Tuning a nanobody against an ABM domain protein

Our target is an ABM domain-containing protein from Roseobacteraceae: MKDIVAKTEPITIVVQFQTKPGQQDHAKEVVNRILRDVLAEEGNVNVQMFQDPDDPTKFLFIETFVSKAAETAHTQTPHMQRFYQEIAEPLDGESTLAYWRPYGLFEGAGARTVDFDLPN

Our starting nanobody, numbered sequentially along its chain, is: QVQLAESGGGLVQPGGSLRLSCSASGGADRFNRTGWYRQAPGKQRELVASITNSDPPKTNYADSVKGRFTISRDNVEKRVYLEMNNLKPEDTAVYYCNARILDGEYWGQGTQVTVSS

This is the structural model for those sequences.
């Protein structure tokens, strides 16, 4: 008999940060080392990564998890623990973290896609 | 792994002062925000004070401690301090250092502060 499914309340985090001048490629490299592991986490729904078009040191990450507990577990993984140690070097100044309730996630039906390669 | 360690807790009379110190492996300046939370028996953990690693730093205080507590950052020793003045019995709690980097969050083991006559 299947267990009663626990109610899932998905959560989205919005992280903004800036790197030291000239350290943006270093920060991308640090991110690239963990992206596959993050995407493989049981509780990960998706990851969207943005860079300011006018200031290459500014970044915005939007990440959705199946629950707050999943987001907490994500932060405690060995790959995220290494990430926090390594990202401290290129980071500059204060970052922001906000929690949002995802209201909808939809793919467009258009003929075009924008593809990004997963790093090795 | 990141390790946070608090020091400076103890027993003090009302009106007294204590200074808490928080250290982190690799230095407290590697975190975007560091701060202090406290938890008294039977109560929820509450923010006491926080400070950013920006220049100038931005501070935030619970209303109950404004004017009495001061959070500061020592960029040479790479430590964060909470100076607590004019302590009151209601300040009795376990005080926890908290450090954040992006969505990562770390807690110390806590240090007891007891304000009692």
């Amino acid at each position: 008999m299947k267990d009663i499914v626990a109610k899932t309340e998905p959560i989205t985090i919005v992280v903004q940060f800036q790197t030291k001048p000239g350290q943006q490629d270093h920060a991308k490299e640090v991110v690239n080392r963990i992206l596959r592991d993050v995407l493989a986490e049981e509780g990960n729904v998706n990851v969207q990564m943005f860079q300011d078009p006018d200031d290459p040191t500014k970044f915005l990450f939007i990440e959705t998890f199946v629950s707050k507990a999943a987001e907490t577990a994500h932060t405690q993984t060995p790959h995220m623990q290494r990430f926090y140690q390594e990202i401290a070097e290129p980071l500059d100044g204060e970052s922001t973290l906000a929690y949002w309730r995802p209201y909808g996630l939809f793919e467009g039906a258009g003929a075009r896609t924008v593809d990004f390669d997963l790093p090795n | 792994q990141v390790q946070l360690a608090e020091s400076g807790g103890g027993l003090v009379q009302p009106g007294g002062s204590l200074r808490l110190s928080c250290s982190a492996s690799g230095g407290a300046d590697r975190f975007n925000r560091t701060g202090w939370y406290r938890q008294a028996p039977g109560k929820q953990r509450e923010l006491v004070a926080s400070i950013t690693n920006s220049d100038p730093p931005k501070t935030n205080y619970a209303d109950s401690v404004k004017g009495r507590f001061t959070i500061s950052r020592d960029n040479v020793e790479k430590r964060v301090y909470l100076e607590m003045n004019n302590l009151k019995p209601e300040d009795t709690a376990v005080y926890y250092c908290n450090a954040r980097i992006l969505d990562g969050e770390y807690w110390g083991q806590g240090t007891q502060v007891t304000v009692s006559s």

Every structure here is predicted, and every binding outcome is inferred from those predictions rather than measured.

We begin with the nanobody mutant p.Arg30Met + p.Asn32Tyr + p.Tyr106Phe. In CDR1, Arg30 rests on target Ala88 and Asn32 hydrogen-bonds to target Gly93 and Ser95; in CDR3, Tyr106 hydrogen-bonds to target Gln81. The modelled interface improves, and this becomes our working design. Met30 lies against target Gln85, Phe106 meets target Gln81 and Tyr84, and Tyr32 covers target Leu91, Gly93 and Glu94, hydrogen-bonding to that loop's backbone. Added nonpolar packing may help, though we cannot separate the substitutions.

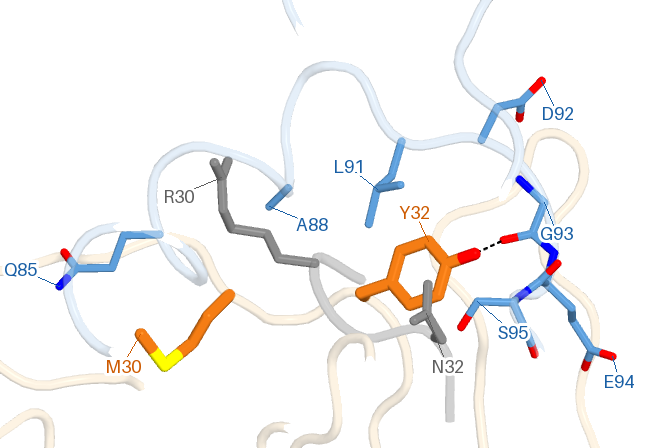
Substitutions p.Arg30Met + p.Asn32Tyr, with old side chains gray, new ones orange, and target residues, including Gln85, Gly93 and Glu94, blue. In every panel, a dashed line is a polar contact in that particular model; some don't hold up in repeat predictions, and the text doesn't count them.

Now take p.Tyr32Arg + p.Thr52His. Tyr32 covers that target loop, while Thr52 in CDR2 grazes target Glu94. Predicted binding is essentially unchanged, so the working design stays. Arg32 reaches target Leu91 and hydrogen-bonds to the backbone of target Ala88, while His52 finds no lasting partner. One set of loop contacts may compensate for another.

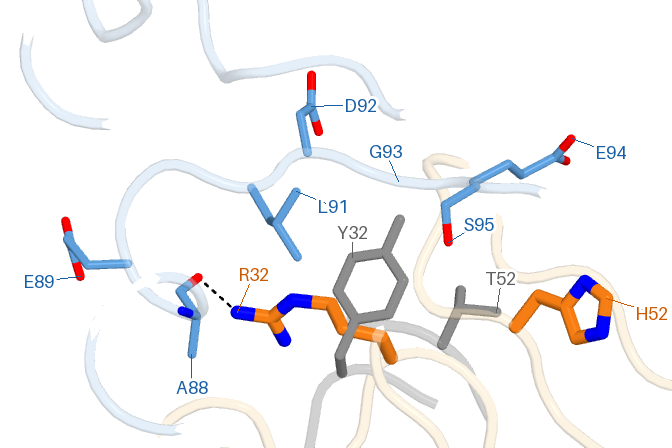
Substitutions p.Tyr32Arg + p.Thr52His beside target Ala88, Leu91 and Glu94.

In p.Asp29Ile + p.Gly104Pro, we replace an aspartate that brushes target Gln85 and Ala88 and a glycine that brushes target Tyr84. The pair is predicted to destabilize the complex severely. The nanobody cannot be placed reliably, so we have no contacts to interpret, although proline might restrict the CDR3 backbone.

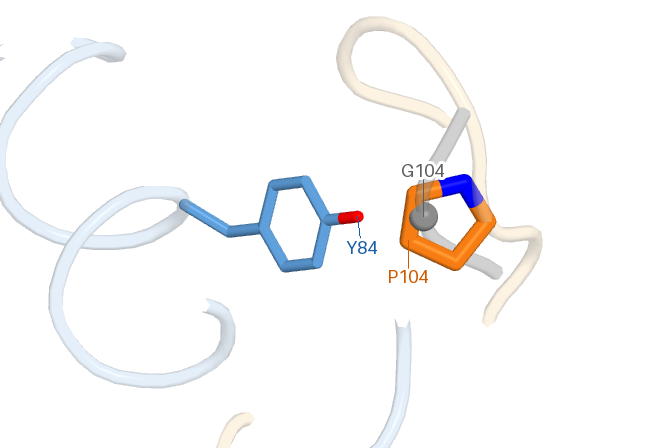
Substitution p.Gly104Pro beside target Tyr84.

Consider p.Tyr32Gln + p.Asp103Glu + p.Gly104Leu. Tyr32 sits on the target loop and Gly104 beside target Tyr84. Asp103 hydrogen-bonds to that same Tyr84 and touches target Ile13 and Leu97, near the like charge of target Glu71. The modelled interface deteriorates. Gln32 hydrogen-bonds to the loop, Glu103 keeps both the bond and the acidic neighbour, and Leu104 reaches target Thr75 and Tyr84. But nanobody Ile101 and Leu102 lose target Leu91 and Ile87, respectively, suggesting that extra bulk displaces CDR3.

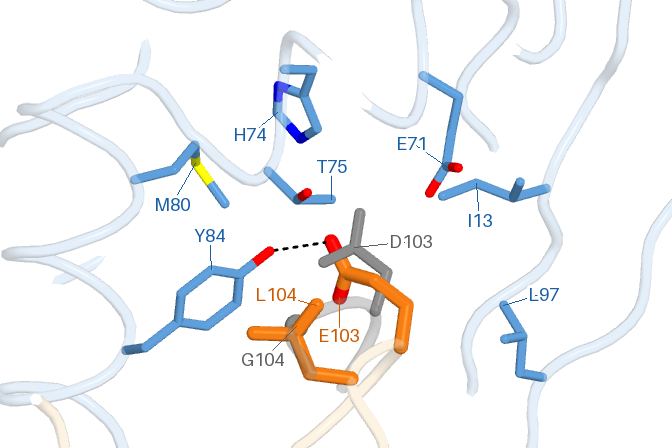
Substitutions p.Asp103Glu + p.Gly104Leu among target Glu71, Thr75 and Tyr84.

Next comes p.Thr52Leu + p.Leu102Met. Thr52 skims target Glu94, whereas Leu102 fills a hydrophobic target pocket formed by Val15, Phe17, Phe83, Ile87 and Leu91. This mutant is predicted to weaken binding. Leu52 stays marginal, and Met102 gains a backbone hydrogen bond to target Ser95 but loses target Leu91. Branched leucine may fit here better than flexible methionine.

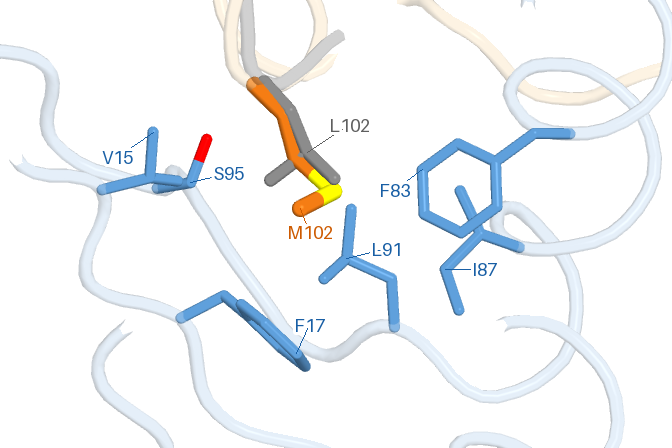
Substitution p.Leu102Met among target Val15, Phe17, Phe83 and Leu91.

What about p.Asp103Asn + p.Gly104Tyr + p.Phe106Leu? All three original residues touch target Tyr84, and Phe106 also meets target Gln81. The complex is predicted to be destabilized. Asn103 keeps the hydrogen bond without the charge repulsion, and Tyr104 reaches target Thr75, Gln81 and Tyr84, but Leu106 disengages. That loss, or the bulk at 104, may outweigh the apparent gains.

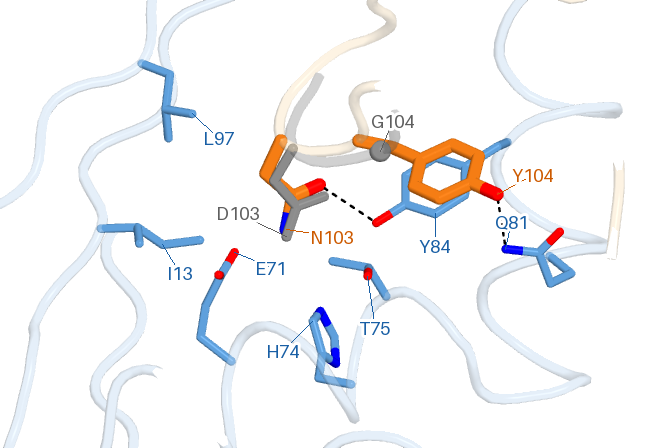
Substitutions p.Asp103Asn + p.Gly104Tyr near target Glu71, Gln81 and Tyr84.

With p.Gly104Ala, we change only the glycine at the edge of target Tyr84. This is predicted to strengthen binding, and the alanine joins the working design. Ala104 now sits against the target's aromatic residue. A methyl group probably fills a small gap without the crowding that leucine or tyrosine might cause.

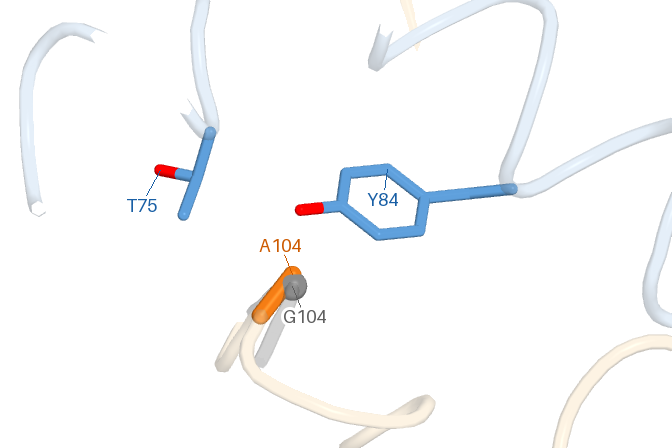
Substitution p.Gly104Ala beside target Thr75 and Tyr84.

Back in CDR1, p.Tyr32Ser replaces a ring that now lies over target Gly93 and Glu94. The modelled interface deteriorates. Ser32 retains only the Glu94 contact, and nanobody Leu102 loses target Ile87. Serine is probably too short to cover the loop.

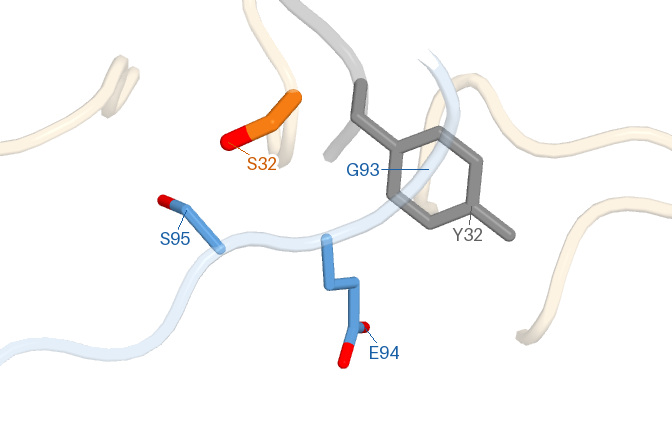
Substitution p.Tyr32Ser beside target Gly93, Glu94 and Ser95.

The mutant p.Arg100Gly + p.Asp103Gly changes an arginine with no regular target partner and the aspartate that meets target Ile13, Tyr84 and Leu97. Predicted binding weakens sharply. Gly100 makes no contact, and Gly103 merely grazes target Leu97. Lost packing, the missing hydrogen bond and a floppier CDR3 could all contribute.

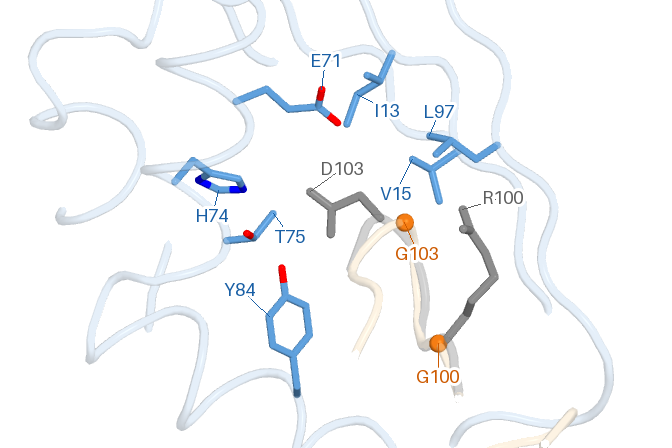
Substitutions p.Arg100Gly + p.Asp103Gly with target Ile13, Tyr84 and Leu97.

Now for p.Ile101Leu + p.Asp103Glu + p.Phe106Pro. Ile101 spans target Tyr84, Ala88 and Leu91, Asp103 bonds to target Tyr84, and Phe106 by now only skims target Gln81 and Tyr84. The modelled interface deteriorates greatly. Leu101 keeps only Tyr84, Pro106 loses contact, and Glu103 hydrogen-bonds to target His74 and Tyr84 but approaches target Glu63. Reduced hydrophobic coverage is one plausible cost, and proline's rigidity another.

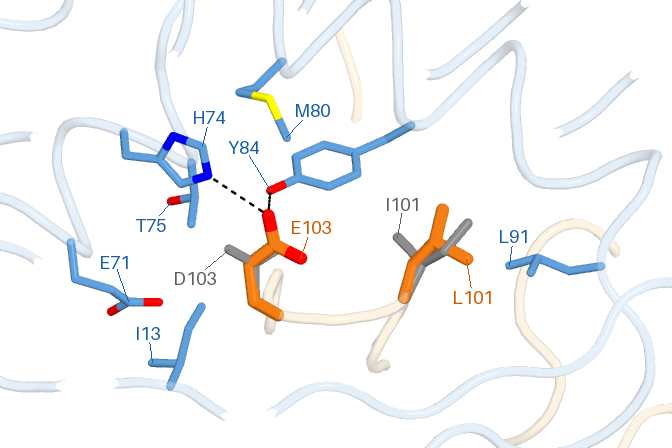
Substitutions p.Ile101Leu + p.Asp103Glu among target His74, Tyr84 and Leu91.

Take p.Met30Val, where the methionine lies along Tyr84 and Gln85 of the target helix. This alone is predicted to destabilize the complex substantially. Val30 makes no persistent contact. Both side chains are nonpolar, so reach is the likely difference.

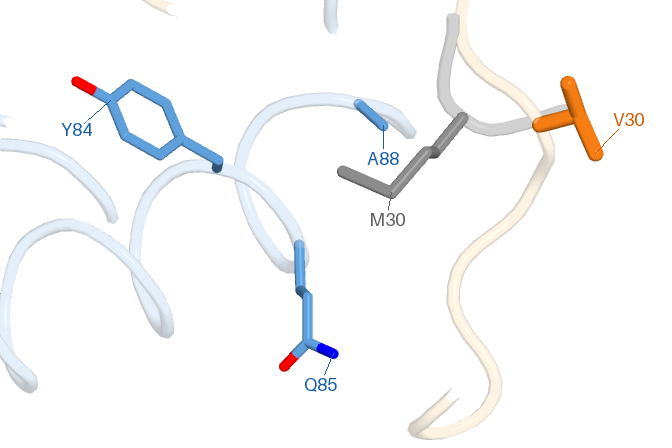
Substitution p.Met30Val beside target Tyr84, Gln85 and Ala88.

In p.Met30Arg + p.Tyr32Thr + p.Pro57Gly, Met30 starts on that helix, Tyr32 on target Gly93 and Glu94, and Pro57 in CDR2 without a partner. The prediction is much weaker binding. Arg30 swings to a salt bridge with target Glu89, Thr32 touches target Leu91 and Gly93, and Gly57 stays unengaged. The new charge pair apparently cannot repay what the combination gives up.

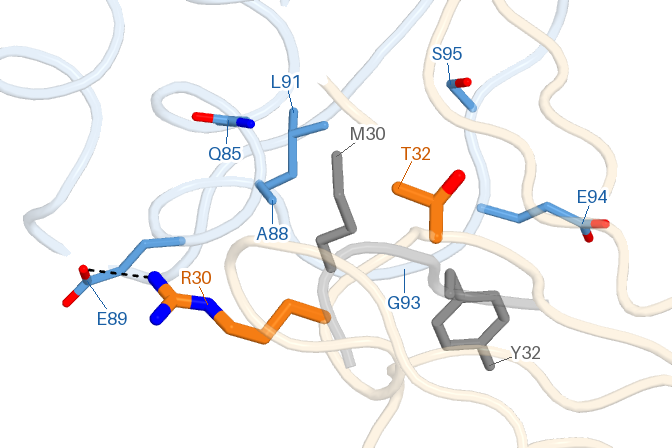
Substitutions p.Met30Arg + p.Tyr32Thr near target Gln85, Glu89 and Gly93.

Turn to p.Leu102Val + p.Asp103Gln + p.Phe106Tyr. Leu102 occupies the pocket, Asp103 bonds to target Tyr84, and Phe106 brushes target Gln81 and Tyr84. Here the modelled interface deteriorates markedly. Gln103 hydrogen-bonds to target His74 and Tyr84, and Tyr106 to target Gln81, but Val102 touches only Tyr84. The vacated pocket is the likeliest explanation.

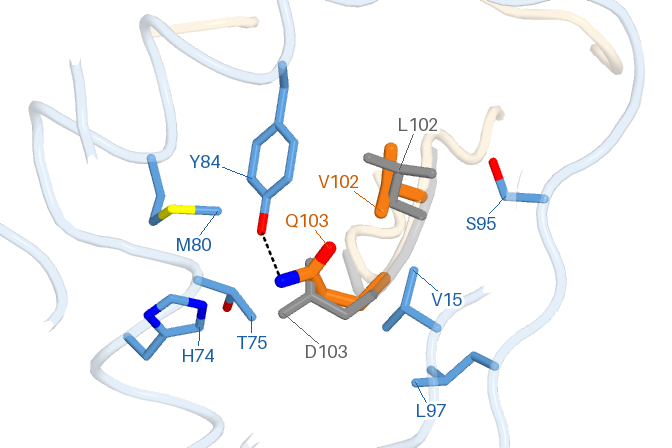
Substitutions p.Leu102Val + p.Asp103Gln among target Val15, His74 and Tyr84.

The pair p.Tyr32Met + p.Phe106Ser replaces two rings, one over target Gly93 and Glu94, the other lightly against target Gln81 and Tyr84. It is predicted to destabilize the complex greatly. Met32 meets target Leu91 and Gly93, Ser106 disengages, and the nanobody shifts, taking its Val2 off target Gln85. Either ring may help set the binding orientation.

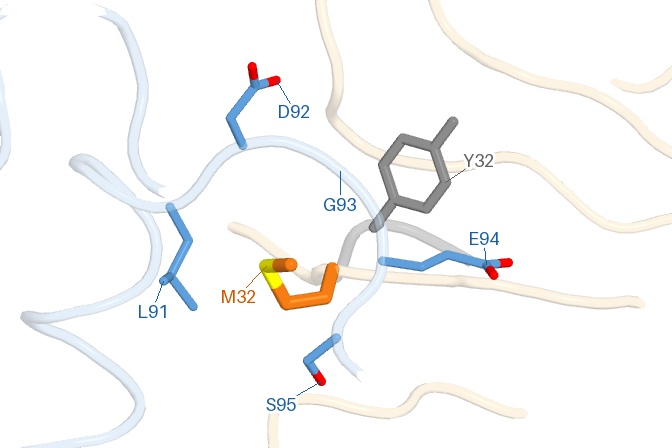
Substitution p.Tyr32Met beside target Leu91, Gly93 and Glu94.

With p.Arg33His + p.Arg100Phe, we change two arginines: Arg33 forms a salt bridge with target Glu94, while Arg100 has no stable target contact. Binding is predicted to weaken drastically. Neither replacement engages the target, and nanobody Tyr32 leaves the target loop. The salt bridge may hold CDR1 in place, though an indirect role for Arg100 remains possible.

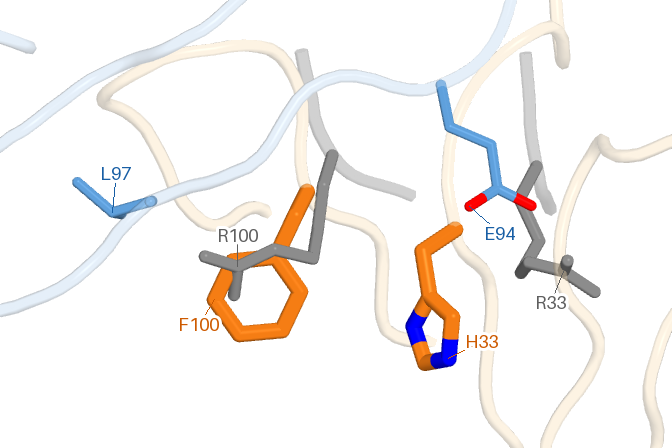
Substitutions p.Arg33His + p.Arg100Phe with target Glu94 and Leu97.

Consider p.Gly26Ala + p.Ala28Ile, at two CDR1 positions with no consistent target contact. The pair is predicted to stabilize the complex, and both enter the working design. Ala26 now meets target Gln85, while Ile28 stays off the target, and nanobody Leu102 loses target Ile87. The added methyl or a firmer loop may help; the contacts reveal no role for Ile28.

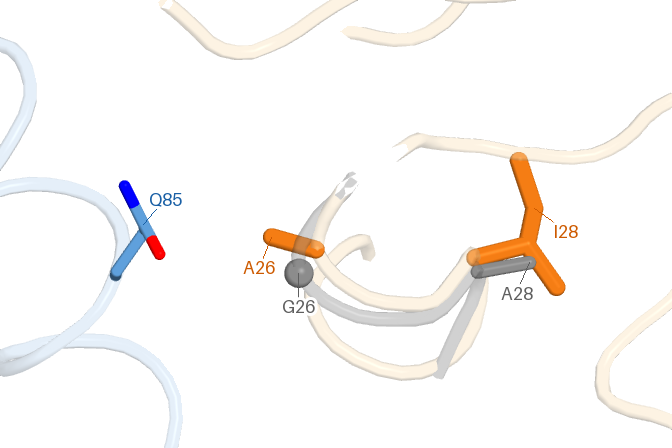
Substitutions p.Gly26Ala + p.Ala28Ile with target Gln85.

Now take p.Tyr32Ile + p.Leu102Phe. Tyr32 covers target Gly93 and Glu94, and Leu102 sits among target Val15, Phe17, Phe83 and Leu91. The modelled interface deteriorates steeply. Ile32 keeps only Glu94. Phe102 adds target Tyr84 and Ser95, but the nanobody moves, losing contacts with target Gln81 and Gln85. The larger ring may lever it out of position, with poorer loop coverage adding to the cost.

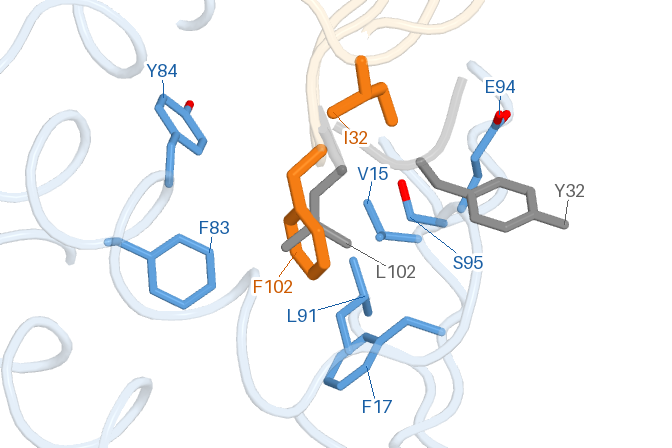
Substitutions p.Tyr32Ile + p.Leu102Phe with target Phe17, Phe83 and Glu94.

Our best design therefore carries p.Gly26Ala + p.Ala28Ile + p.Arg30Met + p.Asn32Tyr + p.Gly104Ala + p.Tyr106Phe. Its interface is confidently modelled and greatly improved over the start, and its sequence is: QVQLAESGGGLVQPGGSLRLSCSASAGIDMFYRTGWYRQAPGKQRELVASITNSDPPKTNYADSVKGRFTISRDNVEKRVYLEMNNLKPEDTAVYYCNARILDAEFWGQGTQVTVSS

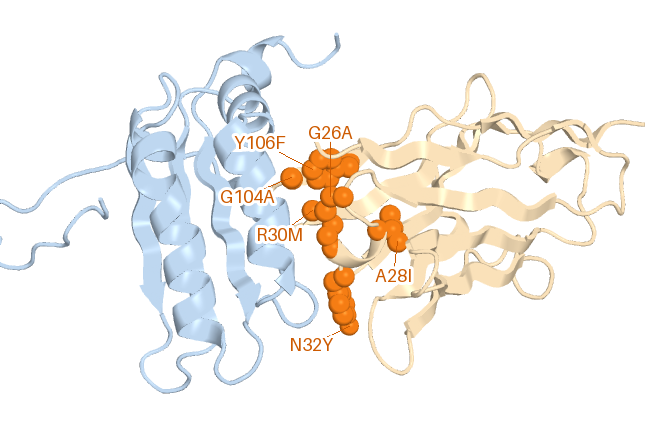
The whole final complex, with the target pale blue, the nanobody pale orange, and side chains that differ from the start as orange spheres.

So what does this target want? In the nanobody's CDR3, the predictions favor closely fitted nonpolar side chains: Leu102 in the pocket of target Val15, Phe17, Phe83 and Leu91, Ile101 across target Tyr84, Ala88 and Leu91, and a small Ala104 against target Tyr84. They also favor keeping Asp103, which hydrogen-bonds to target His74 and Tyr84 despite the nearby negative charge.

In CDR1, they favor a long, nonpolar Met30 on the target helix, a broad Tyr32 over target Gly93 and Glu94, and a positive Arg33 paired with that glutamate. Nanobody Gln1, Val2 and Ala26 complete the edge along target Gln81 and Gln85.

The clearest things to avoid are short side chains at nanobody positions 30 and 32, each tested alone. Combined substitutions also argue, less directly, against resizing Leu102, putting bulk or proline at 104, and removing the charge at 33 or the ring at 106. In these models, a new hydrogen bond or salt bridge seldom makes up for disturbed packing.